The target is the ribonuclease P protein component from a Syntrophomonadaceae bacterium.

Target sequence: MLDKDSRIRKNKDYQRIFQKSRWISGRWVTLHYRSGEGKRSRWGIVVSRRVGNAVVRNRVRRKIRVICAALDLRLTRKIDLIIVGKKGIDKADFWDLKADLEQICRRAQLIRERGKVEPEKKGTEHGK

Starting nanobody, numbered sequentially along the chain: QVQLVESGGGLVQPGGSLRLSCAASGFTLSDHWMSWVRQAPGEGFEWVSSIFPDGSVIDGDSAKGRFTTSRDDAKNTLYLQMSNLQPEDTGVYYCATHDHEGGWFYLDSWGQGTQVTVSS

Here is the predicted structure of the unmutated complex.
């Protein structure tokens, strides 16, 4: 778990992202995102205490982490992303949550289509 | 130094089975969130499954009902038991660790991969 100084730094980083990011809302989550400058894309998760107790929140975070890891493999560029869980997300089926996050990322044009052969195009650079 | 080495790939006929291994060194595998990922020829990477320190597993669409993820803590090794393999399962299979820093998380380390080819 994060220590106190790391939590303070995390809050400042998240506030910067929230202030200067684009966002898009789905059924269960809101995605905040902006171009990243680090070595790789970074993912953050916010699940408030309104969602449930610590056990419930950890289960929700674990689901979101796995879905984010799967989507990270399909990102076309380096992005800082924060996933904010909406009230009621604890009742979301894993597959419904996965579909929600995937369609949000697709609408934001952040991911490549899974299973498609990548067409050859002039000046096109592959992601990751 | 952290290392992940995948093995157990090969050529199989459709409907066949394979057991992939991922030997870890330089860290205790059971303390980490681990994943299997794959890349088919001409395609991007696809997440296959994840296993968490408590042993719980979450499977992707490609793994559901056909693949089993497990680990042997004494051997510090992650496994992917694959059954009813089909040509679309052809690709390079990797195991990966996930890490976090300052409240952010990301995919950290990969192995070199092991080739699985499903062809008649």
């Amino acid at each position: 778990m994060l220590d106190k100084d790391s939590r303070i730094r995390k809050n400042k980083d998240y506030q910067r992202i929230f202030q200067k990011s684009r966002w898009i809302s789905g059924r269960w989550v809101t995605l905040h995102y902006r171009s990243g400058e680090g070595k790789r894309s970074r993912w953050g998760i916010v699940v408030s205490r309104r969602v449930g107790n610590a056990v419930v929140r950890n289960r929700v975070r674990r689901k979101i982490r796995v879905i984010c890891a799967a989507l990270d493999l399909r990102l076309t560029r380096k992005i800082d992303l924060i996933i904010v869980g909406k009230k009621g997300i604890d009742k979301a089926d894993f597959w419904d949550l996965k579909a929600d996050l995937e369609q949000i990322c697709r609408r934001a044009q952040l991911i490549r289509e899974r299973g498609k052969v990548e067409p050859e195009k002039k000046g096109t650079e592959h992601g990751k | 130094q952290v290392q992940l080495v995948e093995s157990g790939g090969g050529l199989v006929q459709p409907g066949g089975s394979l057991r992939l291994s991922c030997a870890a060194s330089g860290f205790t595998l059971s303390d980490h969130w681990m994943s299997w990922v794959r890349q088919a020829p001409g395609e991007g990477f696809e997440w296959v499954s994840s296993i968490f320190p408590d042993g719980s597993v979450i499977d992707g669409d490609s793994a559901k009902g056909r693949f089993t993820t497990s680990r042997d803590d004494a051997k510090n090794t992650l496994y992917l038991q694959m059954s009813n393999l089909q040509p679309e399962d052809t690709g390079v299979y990797y195991c990966a660790t996930h890490d976090h820093e300052g409240g952010w998380f990301y995919l950290d380390s990969w192995g070199q991969g092991t080739q699985v080819t499903v062809s008649s």

All structures and outcomes here are computed predictions, and none has been tested experimentally.

Step 1 is F52S, in the binder's CDR2. The starting design is the reference, and it has no reliable placement on the target, so F52 has no partners to name. Upon F52S, the complex is predicted to form less readily. The variant cannot be placed either, which leaves the cause open, and F52 stays.

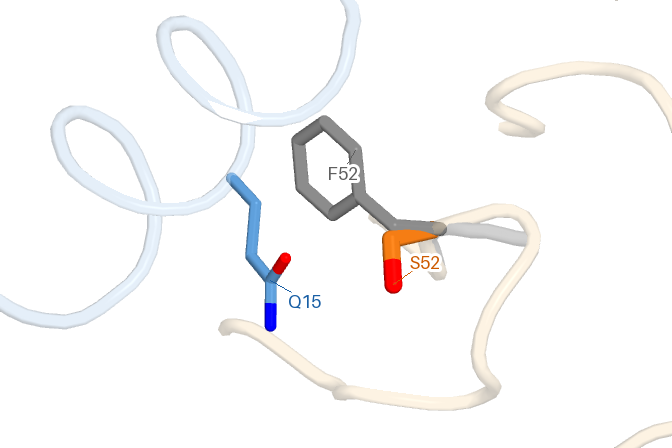
F52S near target Q15, with the old binder laid onto the new pose, the old side chain gray, the new one orange and the target's residues blue. Each close-up shows one of several predicted models, with close polar atoms joined by dashes; the description keeps to bonds found in a majority of the models.

Step 2, S50N, changes another CDR2 residue whose partners are unknown. Set against the reference, the variant shows inferior predicted binding. Its position is still uncertain, so no contact explains the result, and the serine is retained.

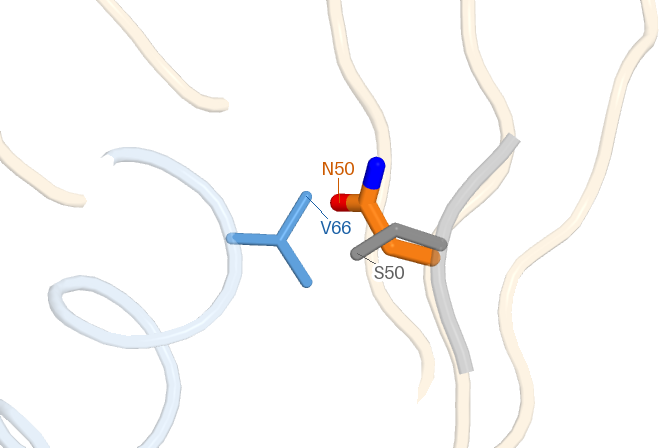
S50N, shown with target V66.

Step 3 is D108G in CDR3, where the aspartate likewise has no assignable contacts. In the model, this variant looks like a better binder than the reference. A definite pose now emerges, with G108 just grazing target R40 and H126. With so little direct contact, the gain may come from removing a charge or letting the loop bend differently. D108G is carried forward.

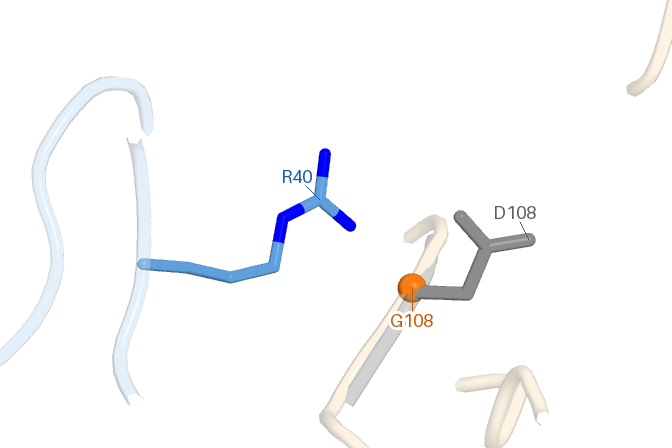
D108G, shown with target R40.

Step 4 is F105V in CDR3. F105 makes a backbone-to-backbone hydrogen bond with target W43 and rests against W43, I45, R65 and C68. In silico, the mutation should lower affinity sharply. The binder no longer settles anywhere convincingly, which suggests that the phenyl ring is an anchor that the short, branched valine cannot replace. F105 stays.

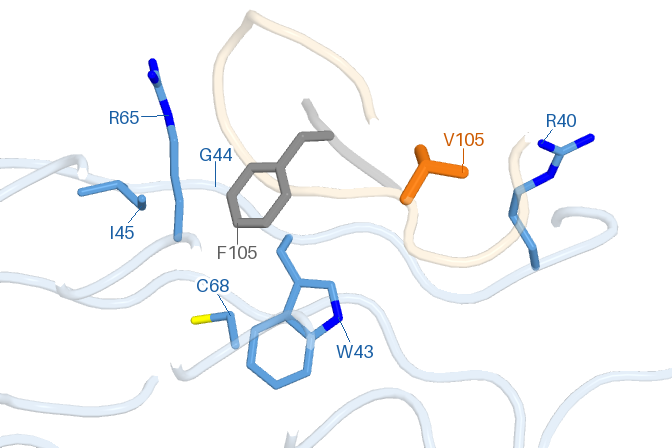
F105V laid onto the earlier design's pose, with target R40, W43, G44, I45, R65 and C68.

Step 5, W33I, replaces a CDR1 tryptophan lying against target R65 and A69. For predicted binding, it is an improvement over the reference. I33 meets R65 and V66, and the surroundings rearrange. Binder W47 gains target W95 and K98, and binder S50 gains V66. Meanwhile binder S56 loses its hydrogen bond to R62, and binder I58 and D61 leave V66 and W95, respectively. A smaller hydrophobic side chain may let this face seat better on the target's helices. W33I joins the reference.

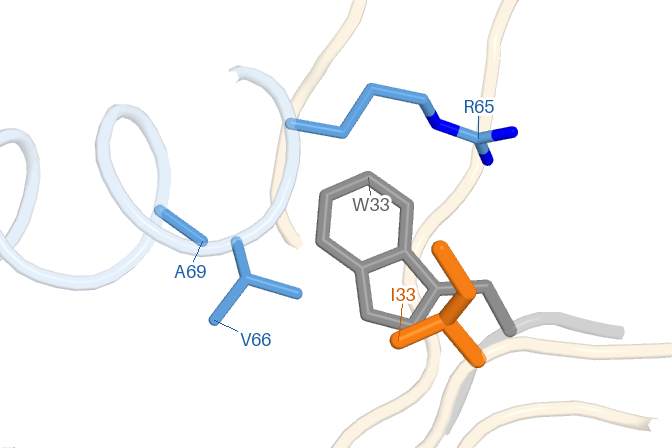
W33I among target R65, V66 and A69.

Step 6 is L107I, at a CDR3 leucine touching target A69 and L73. With this mutation, the modelled complex forms far less readily. I107 keeps A69 but misses L73, and binder W47 loses target W95. Branching nearer the backbone probably fits this helical surface poorly, despite the similar size and hydrophobicity. The leucine is kept.

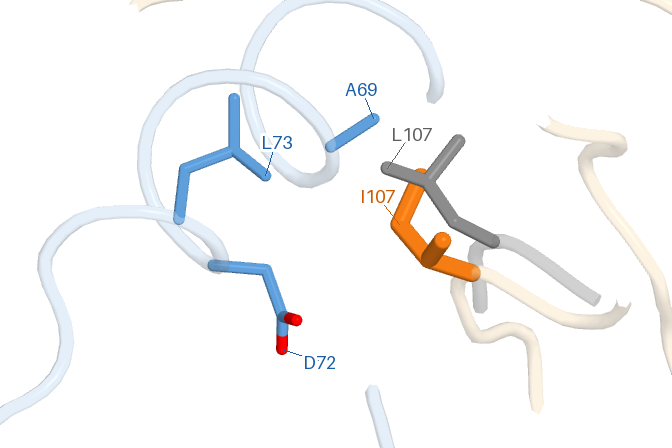
L107I beside target A69, D72 and L73.

Step 7 is H100Q in CDR3, where the histidine only brushes target R65. Compared with the reference, the variant's computed binding is inferior. Glutamine brushes R65 just as lightly, so the contacts do not account for the loss. H100 remains.

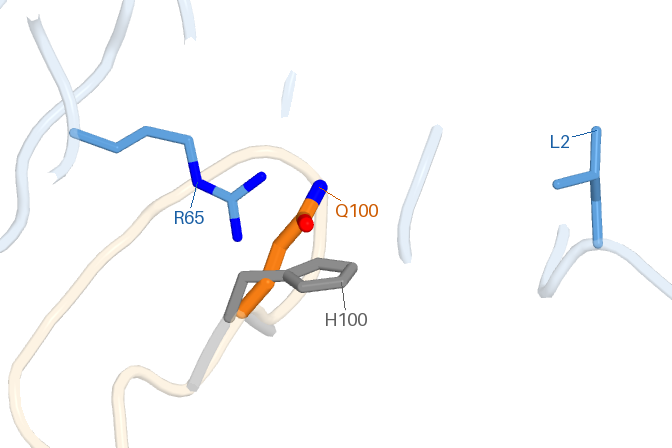
H100Q, shown with target L2 and R65.

Step 8, H98Y, changes a CDR3 histidine that leans on target V66. The variant looks like a better binder than the reference in the prediction. Y98 lies against target A69 and D72, hydrogen bonding to the A69 backbone and to D72. The pose also shifts: binder S56 regains its bond to R62, I58 returns to V66, F105 trades I45 for C68, and L107 leaves A69 and L73. Tyrosine's longer reach and hydroxyl plausibly suit a helix that offers an acidic side chain beside a small nonpolar one. H98Y is carried forward.

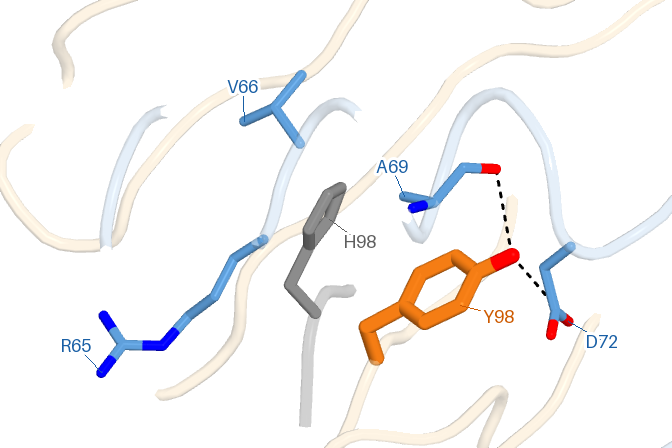
H98Y among target R65, V66, A69 and D72.

Step 9 tries H100Q with Y98 now present, and with H100 still in marginal contact with target R65. In silico, the mutation should lower affinity. Q100 again only skims R65, so the preference for histidine holds in both backgrounds without a visible explanation. The reference is unchanged.

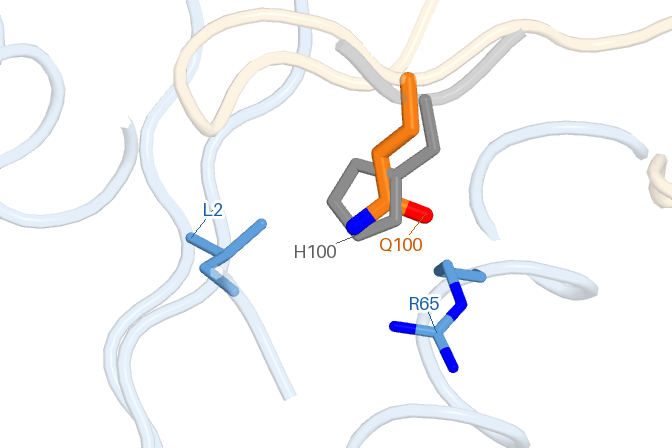
H100Q in the Y98 background, with target L2 and R65.

Step 10 is I58F, at a CDR2 residue nestled against target V66 and F94. In terms of predicted binding, it is a setback. F58 keeps both partners, while in the binder's framework W110 gains target K122 and W47 loses target W95. The ring may fit this hydrophobic patch awkwardly and nudge the binder. I58 stays.

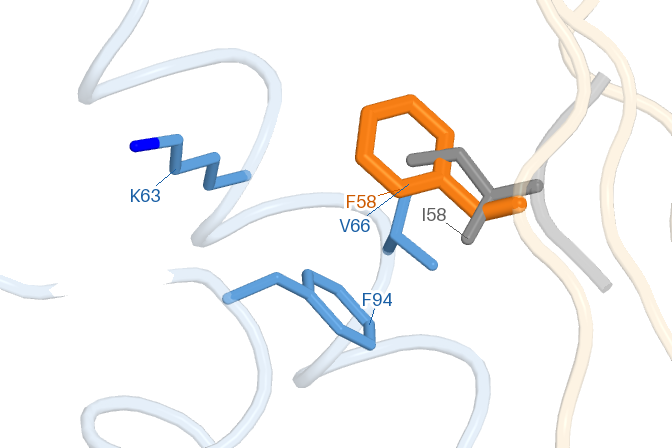
I58F beside target K63, V66 and F94.

Step 11, G102K, alters a CDR3 glycine that lightly touches target L2 and K10. Upon mutation, the complex is expected to form about as readily. K102 makes a backbone hydrogen bond to target N11, apparently for no net benefit. The position seems to have room for a long side chain, but the reference keeps glycine.

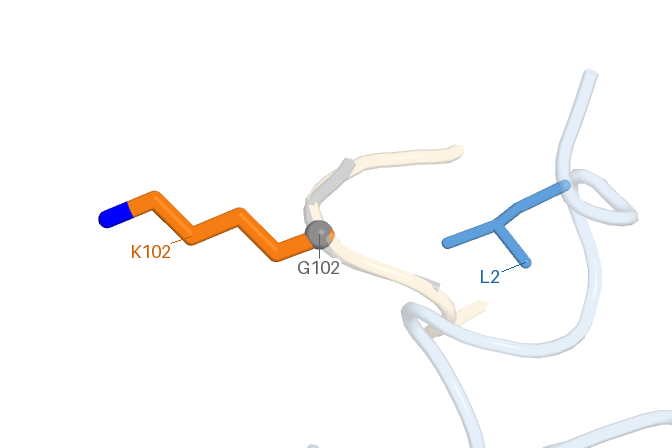
G102K, shown with target L2.

Step 12 is F105I. The phenylalanine now contacts target W43, R65, C68 and A69, and still pairs its backbone with W43. Set against the reference, the variant has far inferior predicted binding. I105 preserves the backbone bond but packs only against I45 and R65, and binder Y98 loses its hydrogen bond to target D72. As with valine, hydrophobicity seems insufficient without the ring's shape. The mutation is dropped.

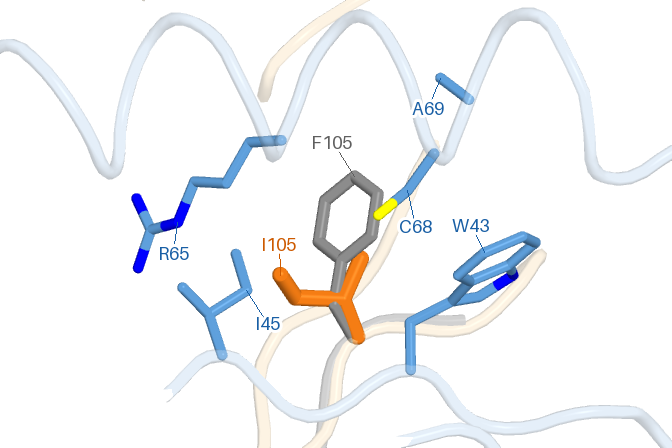
F105I among target W43, I45, R65, C68 and A69.

Step 13, S50G, removes a CDR2 side chain that now sits against target V66. As modelled, the variant looks like a much worse binder than the reference. No dependable pose remains, perhaps because glycine takes away packing and loosens the backbone. Since asparagine also fared poorly in the starting design, serine may be about the size this spot accepts, and it stays.

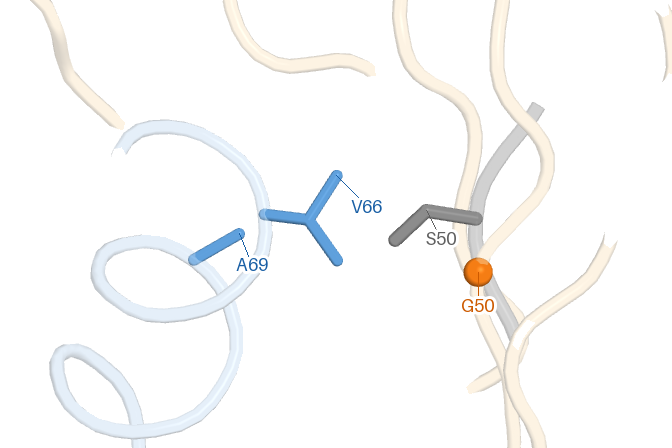
S50G beside target V66 and A69.

Step 14 is I58L, at the isoleucine touching target V66 and F94. In silico, it should lower affinity greatly. Leucine touches the same residues, so the contacts alone do not explain the drop. Taken with I58F, this suggests that the patch prefers isoleucine's particular branched shape. I58 is retained.

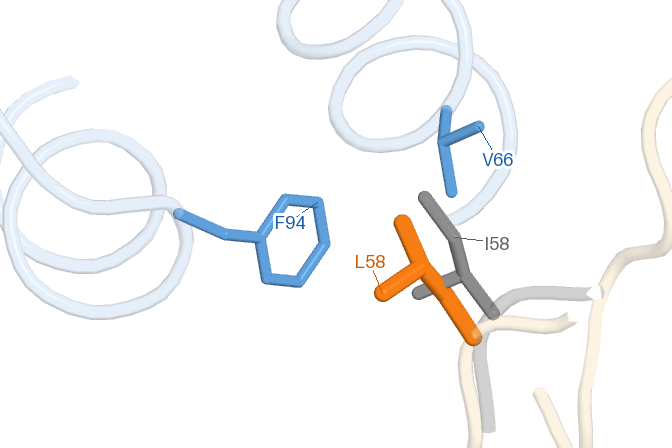
I58L beside target V66 and F94.

Step 15, F105Y, adds a hydroxyl to the ring seated against target W43, R65, C68 and A69. For computed binding, it is a large step backward. Like isoleucine, Y105 keeps the backbone bond to W43 but packs only against I45 and R65. Binder Y98 loses both its hydrogen bond and its packing with target D72. The site probably cannot accommodate the longer, polar tip, and phenylalanine remains.

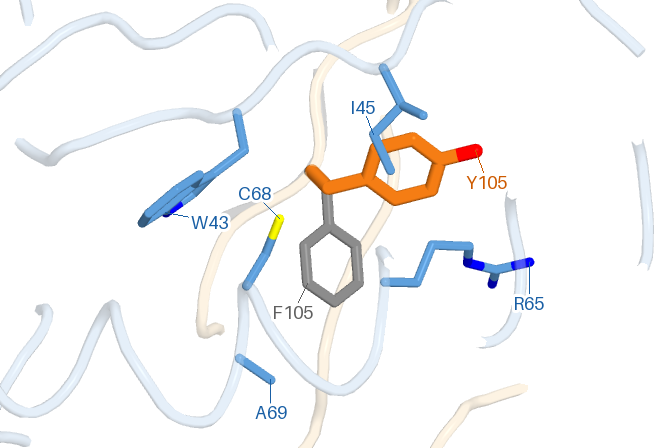
F105Y among target W43, I45, R65, C68 and A69.

Step 16, Y98F, takes the hydroxyl off the CDR3 tyrosine that hydrogen bonds to target D72 and the A69 backbone. Upon Y98F, the complex is predicted to form far less readily. Those bonds vanish, and F98 lies against W43, R65, C68 and A69, while binder F105 trades C68 for I45. The hydroxyl likely both supplies polar contacts and holds the ring out of F105's site. Y98 is kept.

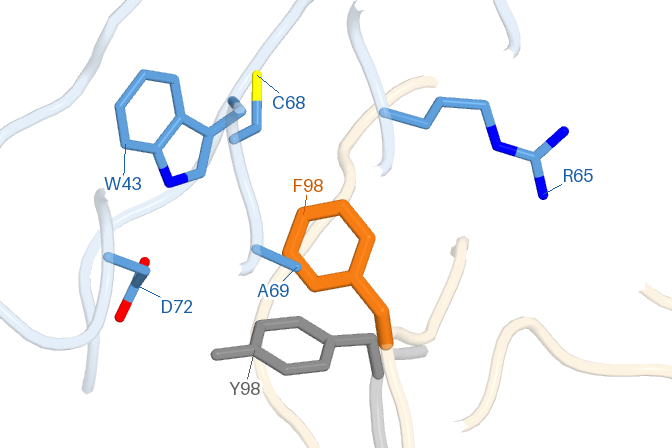
Y98F among target W43, R65, C68, A69 and D72.

Step 17 is F52L, at a CDR2 ring that now rests on target R62 and V66. Against the reference, the variant's predicted binding is superior. L52 keeps both partners, while binder S50 leaves V66 and binder S56 loses its bond to R62, so the contacts do not explain the gain. Leucine may fit more easily while keeping nonpolar surface that serine lacks, although F52S was tried in a different background. F52L is carried forward.

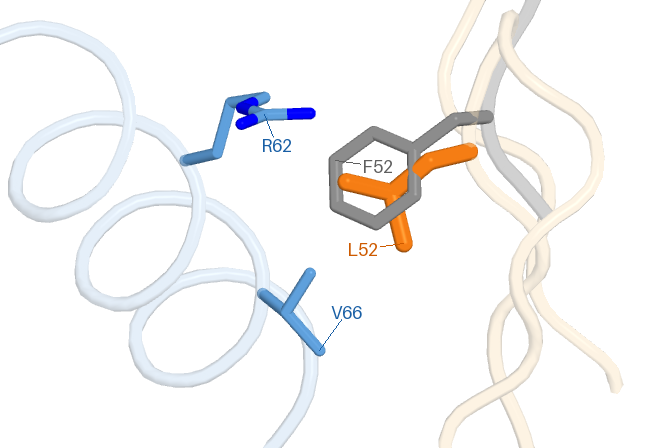
F52L beside target R62 and V66.

The best design overall is W33I+F52L+H98Y+D108G, which has a confidently modelled interface and is predicted to bind far better than the start.

Final sequence: QVQLVESGGGLVQPGGSLRLSCAASGFTLSDHIMSWVRQAPGEGFEWVSSILPDGSVIDGDSAKGRFTTSRDDAKNTLYLQMSNLQPEDTGVYYCATYDHEGGWFYLGSWGQGTQVTVSS

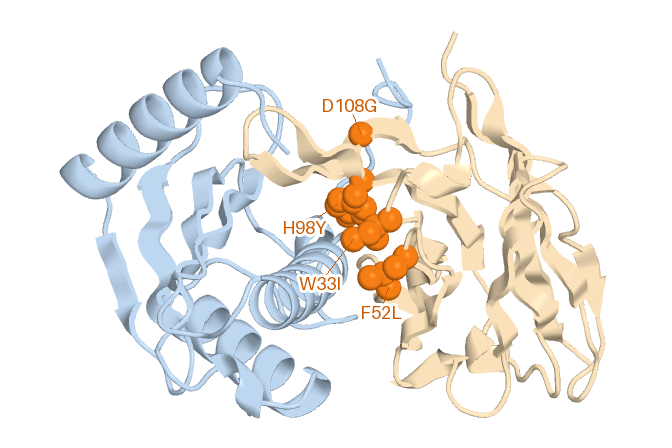
The whole final complex, with the target pale blue, the binder pale orange and the side chains changed by W33I+F52L+H98Y+D108G as orange spheres.

For this target, the predictions favor a CDR3 that bridges the strand around W43 and the helix carrying R65, A69 and D72. Binder position 105 prefers phenylalanine, with its backbone paired to target W43, and position 98 prefers tyrosine for its hydrogen bonds to the helix. Binder W104, never varied, hydrogen bonds to target D13 and lies against residues including Y14, I17, W43 and I82. Glycine at 108 and histidine at 100 are favored despite little direct contact.

Over target R62, R65, V66 and F94, the predictions favor medium-sized aliphatic side chains: binder I33, L52 and I58. The binder's framework, also never varied, extends this hydrophobic surface, with V37, F45 and W110 on target L73, and W47 on A70, F94, W95 and K98.

The predictions argue against valine, isoleucine or tyrosine at binder position 105, phenylalanine at 98, leucine or phenylalanine at 58, and isoleucine at 107. They also disfavor glutamine at 100, serine at 52, and glycine or asparagine at 50. Several of the largest predicted losses come from conservative mutations, so a single hydroxyl or the position of a branch deserves close attention on this surface.